# Nanobody swaps against the CPB1 domain of PLK4

The modelled nanobody covered one face of a helix rich in lysines and aromatic residues, along with the neighbouring strands and a short polar loop. This surface belongs to cryptic POLO box 1 (CPB1) of the serine/threonine-protein kinase PLK4 from Nematostella vectensis.

Target sequence: SLGELTEPLNAERLRPIRQKTRNAVVSITDEAEVCLEFLQQKGGQSIVTEVIRIASNGMKISVYQPSEAEKVLGSEPPLPPSAGNGSYLFPSLPSKYWKKYKYAAKFVQLVRKL

Starting nanobody (VHH): EVQLVESGGGLVQAGGSLRLFCAASGFTFGDYLDAWLRQAPGKRREWVATINKRGDTDYADSVKDRFTISRDNAKNTVSLQMNSLKPEDTAIYFCARGEDFGLDVADFAFDYWGQGTQVTVSS

This is the structural model for those sequences.
């Protein structure tokens, strides 16, 4: 739960980094946003099925499915489509995203120690 | 004090088997993600196997069908059975424990680490 995470994450001034795991890519963008891209394998390609994008101050969380043109895994997180985005503030983040947010926060903590 | 302690490492001939154990002590009762990782000399630490809070397991491609992770909650131990060992499996093996985030994880997600146990596979 977010109960153990009392403050939003802070990725401000962190350098960009991109790390692929088996089922996700976790990254910090040039704008110091934290992104989780969730992956599915189809036809020998990695397809991004969902993105969670967290603002550098940790307060705004955007959740979306990439457009058809951007769903094949690339070198950068897909941009949000023009419609169909969920957007939340940290205090109001639905519980289904709490573990994912905590994962992003732990990644930020690690990167800050590097 | 929370602690993870590996044991069971050693020298084994290629084709042989070895079982590693990880004893967890001092942890509060909870739902943990447990993992084995390994680091060969001069290489980055790599993920080997995980077992989540529900008992679901996952494995690196290089060890699939040869290695088996298991957990005994009553004894608070995590094990790695390693069969059909190859010289390429030579490494220090670490057990690690962290919160189960419901995601596939890199090593940054683990809060607790053992000191490691050496496994050496001779040709």

On the target, the helix supplied K99, K100, K102, Y103, K106, F107 and L110, the strands Q19, A24, V26 and F38, and the loop T21, R22 and N23. Numbering runs sequentially along each chain and follows no antibody scheme.

Every structure and outcome here reflects a computed view of the interface, with no lab measurement behind it. Each variant was made from the best design so far, called the template.

1. F101->Y added a hydroxyl to a ring in the binder's CDR3. The starting design had no reliable pose, so the old residue's partners were unknown. Put simply, the swap was predicted to make the binder stick less tightly. The variant could not be placed reliably either, which left the loss unexplained.

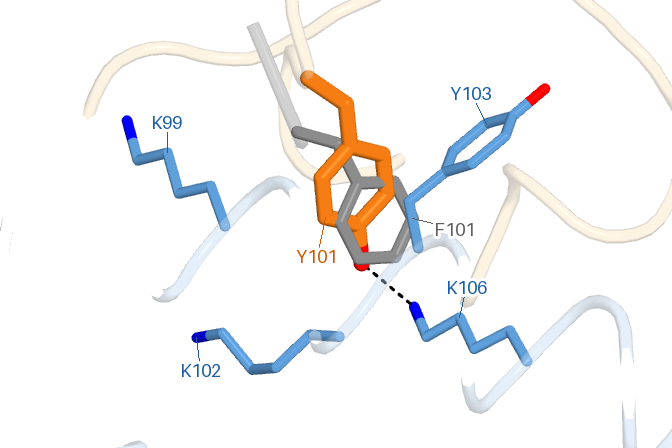
F101->Y near target K99, K102, Y103 and K106, with the old side chain gray, the new one orange and target residues blue. These views use one predicted model apiece and draw its polar contacts as dashes; the discussion ignores those that don't recur across predictions.

2. F108->M replaced another CDR3 phenylalanine, also without known partners, with a flexible, sulfur-containing chain. With this swap, predicted binding went down. No dependable pose emerged to show why.

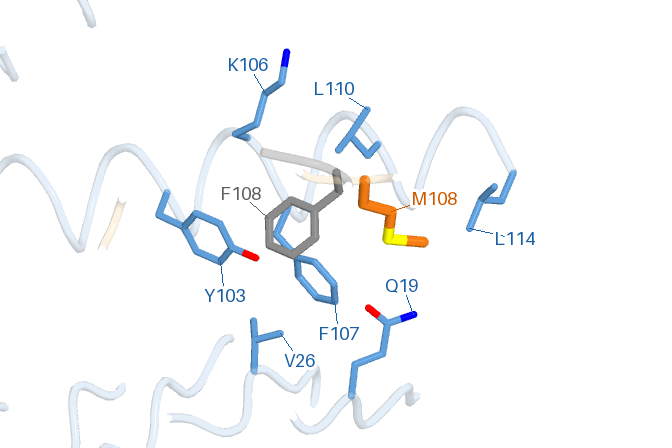
F108->M with target residues including V26, Y103, F107 and L110.

3. F108->Y kept the ring at the same binder position and gave it a polar tip. Incorporating it was expected to reduce affinity. The pose remained uncertain, although the two swaps together suggested a preference for plain phenylalanine.

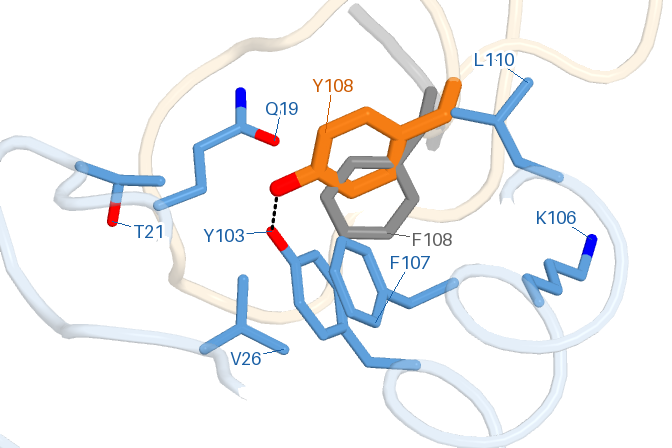
F108->Y with target residues including Q19, V26, Y103 and F107.

4. D111->W exchanged a small CDR3 acid, whose contacts were undefined, for a bulky aromatic. In the model, this variant engaged the target less strongly than the template did. It yielded no trustworthy contacts, so the lost charge could not be separated from the added bulk.

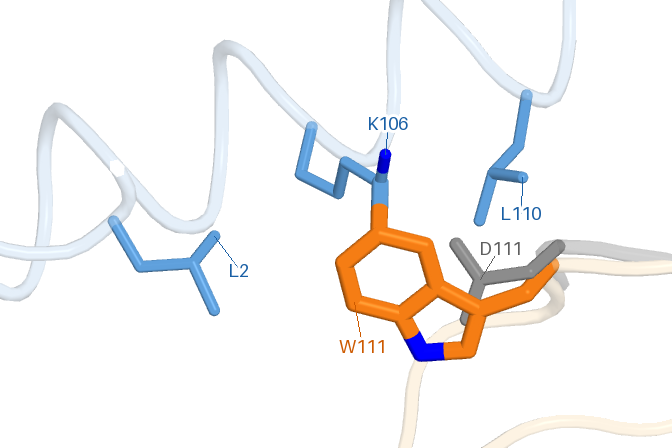
D111->W near target L2, K106 and L110, with the old binder laid onto the new pose.

5. G30->S gave a small polar side chain to a CDR1 glycine with no established contacts. The swap made the modelled binder stick more tightly, and this variant became the template. The binder now had an interpretable pose, yet its S30 made no lasting contact with the target. Serine allows fewer backbone shapes than glycine, so it may have helped indirectly by steadying the loop.

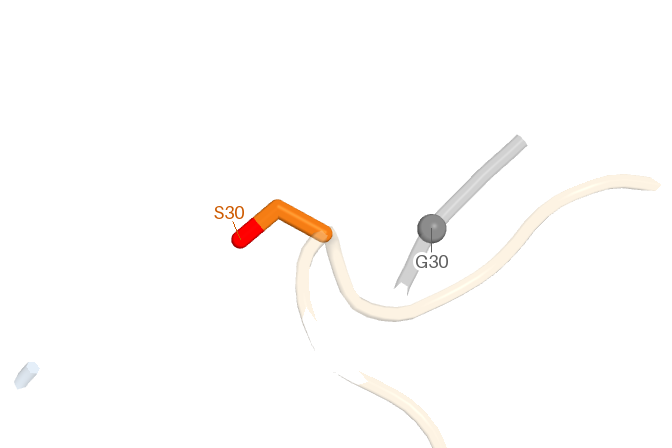
G30->S, with no target residue close enough to be drawn.

6. D58->E lengthened a CDR2 acid that formed a salt bridge with target R22. Predicted binding stayed about where it was, and the template was kept. Binder E58 only grazed target N23, and binder Y59 and D104 lost hydrogen bonds to target R22, with D104 also losing its packing there. In return, the binder's L103 backbone bonded to target N23, and its D104 gained packing and a hydrogen bond with target Y103. These changes probably offset one another.

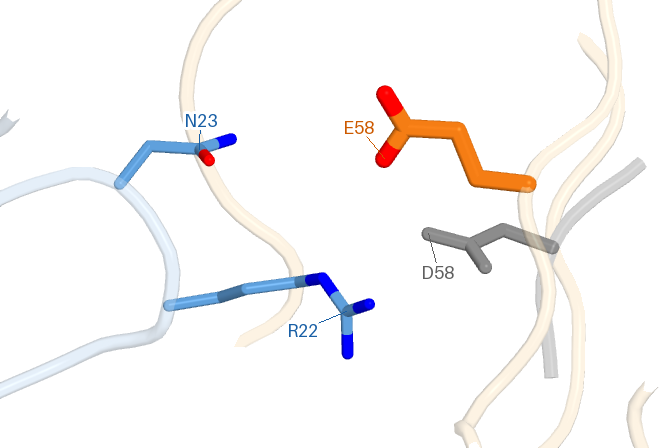
D58->E beside target R22 and N23.

7. D104->S shortened and neutralized a CDR3 residue that lay against target T21, R22 and N23. The aspartate hydrogen-bonded to target T21 and the backbone of R22, N23 and A24, while its own backbone bonded to target Y103. Incorporating serine reduced the computed affinity. The pose became uncertain, plausibly because one hydroxyl could not replace a carboxylate that held several parts of the target loop at once.

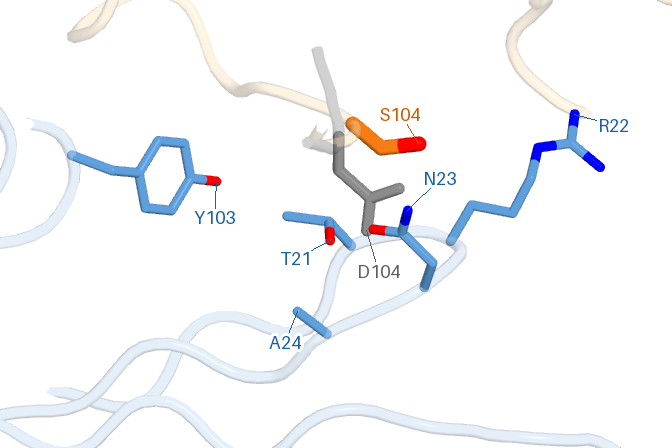
D104->S with target T21, R22, N23, A24 and Y103.

8. D56->E extended a CDR2 acid that had no consistent partner on the target. The variant was predicted to engage about as strongly as the template and was not carried forward. Binder E56 likewise stayed free, which probably explained the tolerance. Elsewhere, binder D31, L103 and D104 picked up contacts with target K99, N23 and Y103, respectively, while binder Y59, L103 and D104 gave up contacts with target R22, K100 and T21.

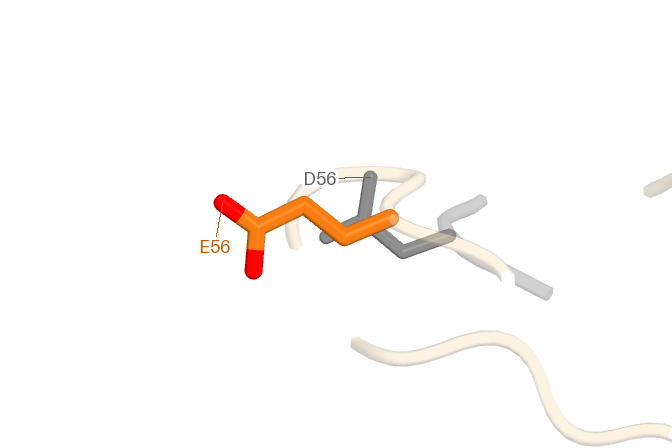
D56->E, with no target residue within drawing range.

9. L103->E put a charge in place of a CDR3 leucine that rested against target F38, K100 and Y103. Put simply, the binder was predicted to stick far less tightly. It no longer settled into a clear pose. A carboxylate is costly to strip of water and likely suited the two aromatic rings poorly, even with a lysine nearby.

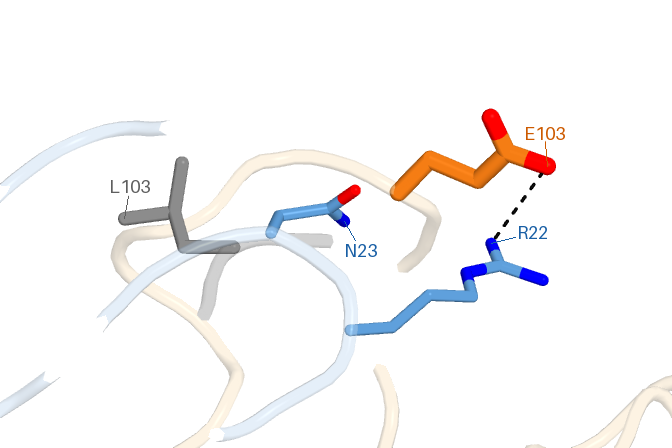
L103->E near target R22 and N23, with the old binder overlaid on the new pose.

10. Y59->K changed a CDR2 residue whose backbone hydrogen-bonded to target R22. With lysine there, computed binding more or less stayed put, and so did the template. Binder K59 made the same bond, as might be expected for a contact that did not use the side chain.

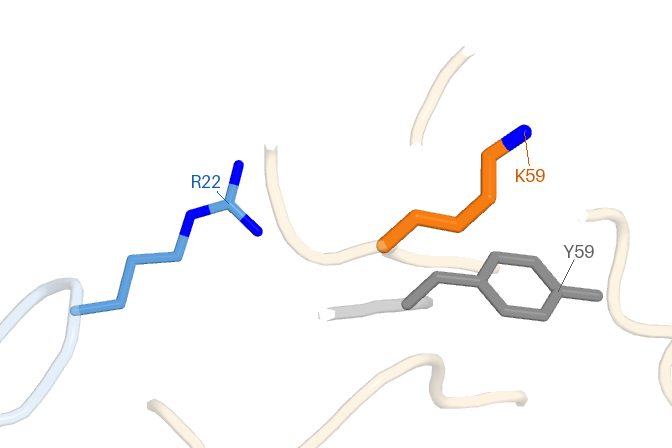
Y59->K beside target R22.

11. F108->I placed a branched aliphatic residue in CDR3 where, in this template, the ring nestled among target V26, Y103, K106, F107 and L110. Incorporating it was predicted to cut affinity sharply. No reliable pose remained. Isoleucine is also hydrophobic, so the patch seemed to need the reach and flat shape of phenylalanine as well.

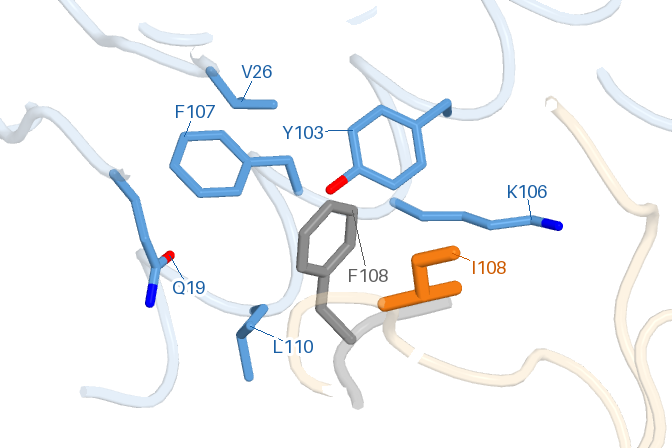
F108->I among target Q19, V26, Y103, K106, F107 and L110.

12. E99->Q removed the charge from a CDR3 residue that formed a salt bridge with target K102 but also sat near the like-charged target E4. The modelled variant engaged the target much less strongly than the template did. Its placement became doubtful. Since glutamine is nearly the same size, the salt bridge probably mattered more than any relief from repulsion.

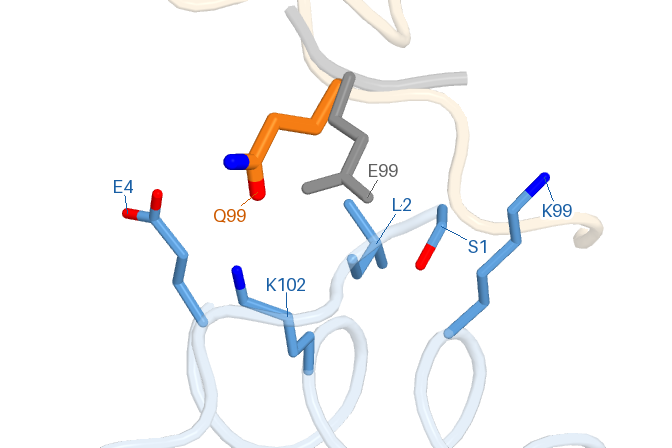
E99->Q with target residues including E4, K99 and K102.

13. D107->W introduced a large ring at a CDR3 position that made no persistent target contact. The swap was expected to make the binder stick less tightly. There was no firm pose to explain this, though a change in loop shape next to binder F108 was one possibility.

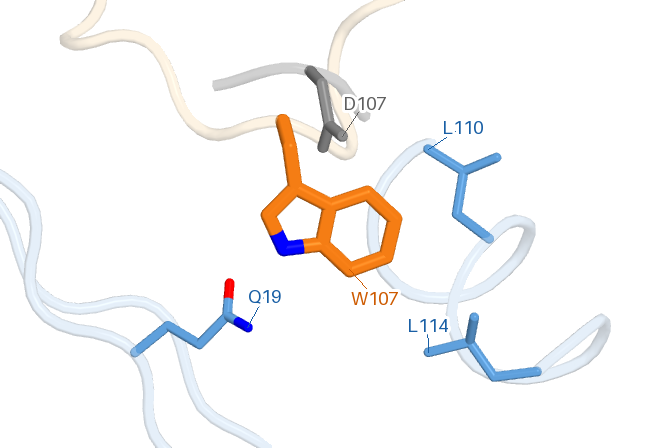
D107->W near target Q19, L110 and L114.

14. A109->W enlarged a CDR3 alanine that only brushed target K106. Predicted binding went down slightly. The tryptophan lay against target Y103, K106, F107 and L110, and the pose shifted. Binder D104 gained a salt bridge to target R22 and binder F108 reached target Q19, but binder Y59, L103 and D104 lost contacts with target R22, K100 and T21, respectively. The added packing apparently did not quite repay the rearrangement.

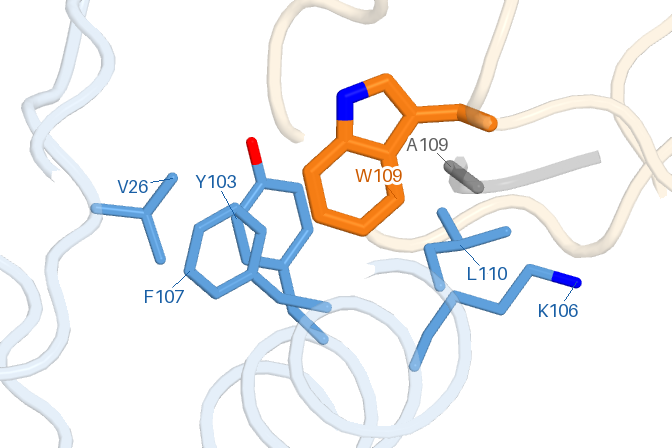
A109->W with target V26, Y103, K106, F107 and L110.

15. D58->K reversed the charge of the CDR2 residue that paired with target R22. Incorporating it boosted predicted affinity, and the variant became the template, with S30 retained. Binder K58 had no stable target contact. Binder V105 now leaned on target Y103 and the binder's A106 backbone hydrogen-bonded to it, while binder Y59 let go of target R22 and binder L103 left target K100 and Y103. Glutamate had also given up the salt bridge, without benefit, so lysine itself may have encouraged CDR3 to reseat.

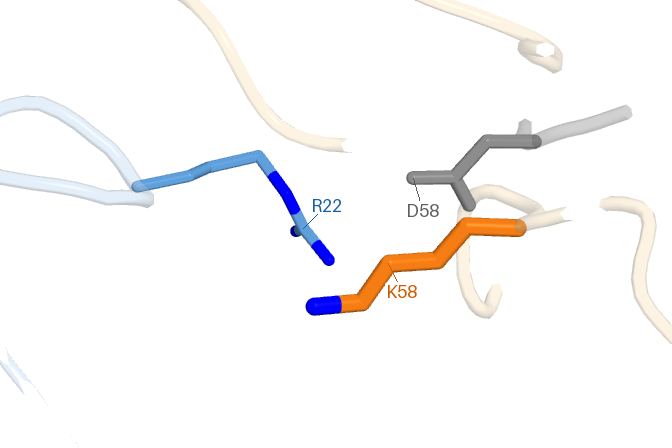
D58->K beside target R22.

16. F108->Y was made on the new template, where the binder's ring still contacted target V26, Y103, K106, F107 and L110. This variant was computed to engage the target far less strongly than the template. It had no credible pose. The likely cause was a hydroxyl that found neither room nor a bonding partner in a largely nonpolar site.

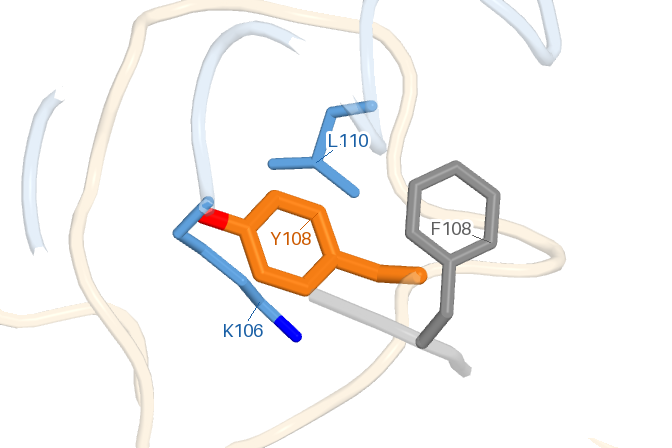
F108->Y near target K106 and L110, with the old binder superimposed on the new pose.

17. A106->D added an acid at a CDR3 position that touched target T21 and bonded through its backbone to target Y103. With this swap, modelled binding fell. The aspartate kept both contacts and added a salt bridge to target R22, but binder F108 lost its packing against target V26. The new charge pair may have been worth less than the hydrophobic fit it disturbed.

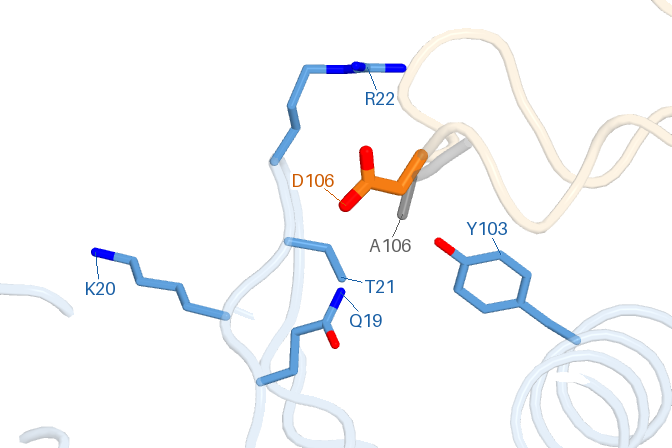
A106->D with target Q19, K20, T21, R22 and Y103.

18. F108->D put a short acid in place of the CDR3 ring that spanned target V26, Y103, K106, F107 and L110. Incorporating it greatly reduced the expected affinity. The binder could no longer be placed with confidence, presumably because aspartate both left the patch unfilled and brought a charge to it.

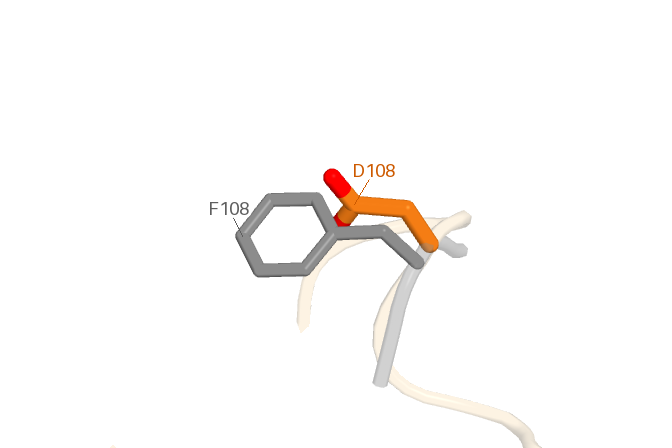
F108->D, with the old binder laid onto the new pose and no target residue near enough to draw.

19. L103->F made an aromatic residue of a CDR3 leucine that had no regular target contact in this template. Put simply, the swap was predicted to make the binder stick far more tightly, and it was kept. Binder F103 fitted against target A24, F38, K100 and Y103. The binder's D104 backbone also gained a hydrogen bond to target T21, and binder A106 moved from target T21 to Q19. The larger, flatter ring probably filled a space between helix and strands that leucine had not held steadily.

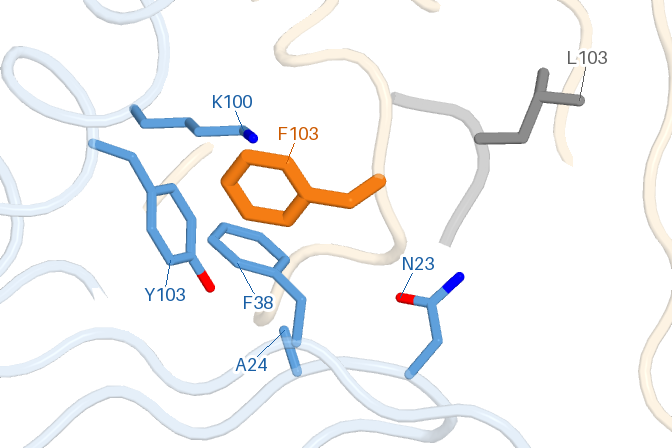
L103->F with target N23, A24, F38, K100 and Y103, the old binder overlaid on the new pose.

The best design overall was G30->S/D58->K/L103->F. It was predicted to bind far better than the start, with a confidently modelled interface.

Final sequence: EVQLVESGGGLVQAGGSLRLFCAASGFTFSDYLDAWLRQAPGKRREWVATINKRGDTKYADSVKDRFTISRDNAKNTVSLQMNSLKPEDTAIYFCARGEDFGFDVADFAFDYWGQGTQVTVSS

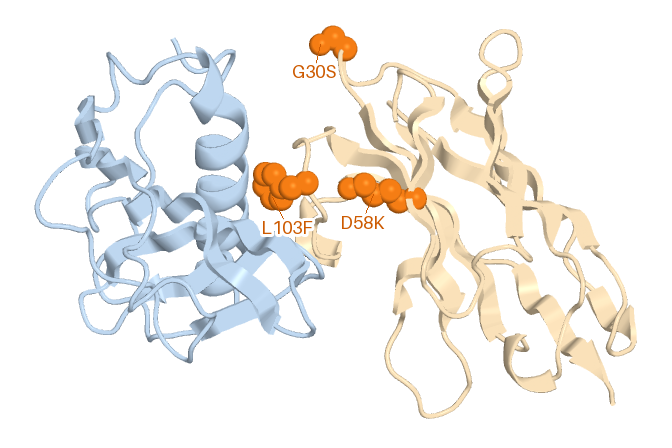
The whole final complex, with the target pale blue, the binder pale orange and the side chains from G30->S/D58->K/L103->F as orange spheres.

The predictions favored a binder whose CDR3 surrounded target Y103 with nonpolar side chains, namely binder F101, F103, V105, F108 and A109. Phenylalanine was the best residue tried at binder 103, facing target F38, and at binder 108, facing target V26, F107 and L110. It also outdid tyrosine at binder 101, which lay along target K99, K102 and Y103.

Around that core, the favored design matched acids to the target's basic residues. Binder D31, E99, D104 and D111 paired with target K99, K102, R22 and K106, respectively, and replacing any of the last three lowered predicted binding. Framework W47 also rested on target R22 but was never varied. Serine at binder 30 and lysine at binder 58 were preferred despite making no steady contact.

The predictions argued against adding hydroxyls or charges to the aromatic anchor positions, giving up the ring at binder 108, placing an acid at binder 106, or putting tryptophan at binder 107, 111 or, more mildly, 109. They favored close aromatic packing bordered by the existing CDR3 salt bridges, and an extra salt bridge or a larger side chain did not by itself make a better design.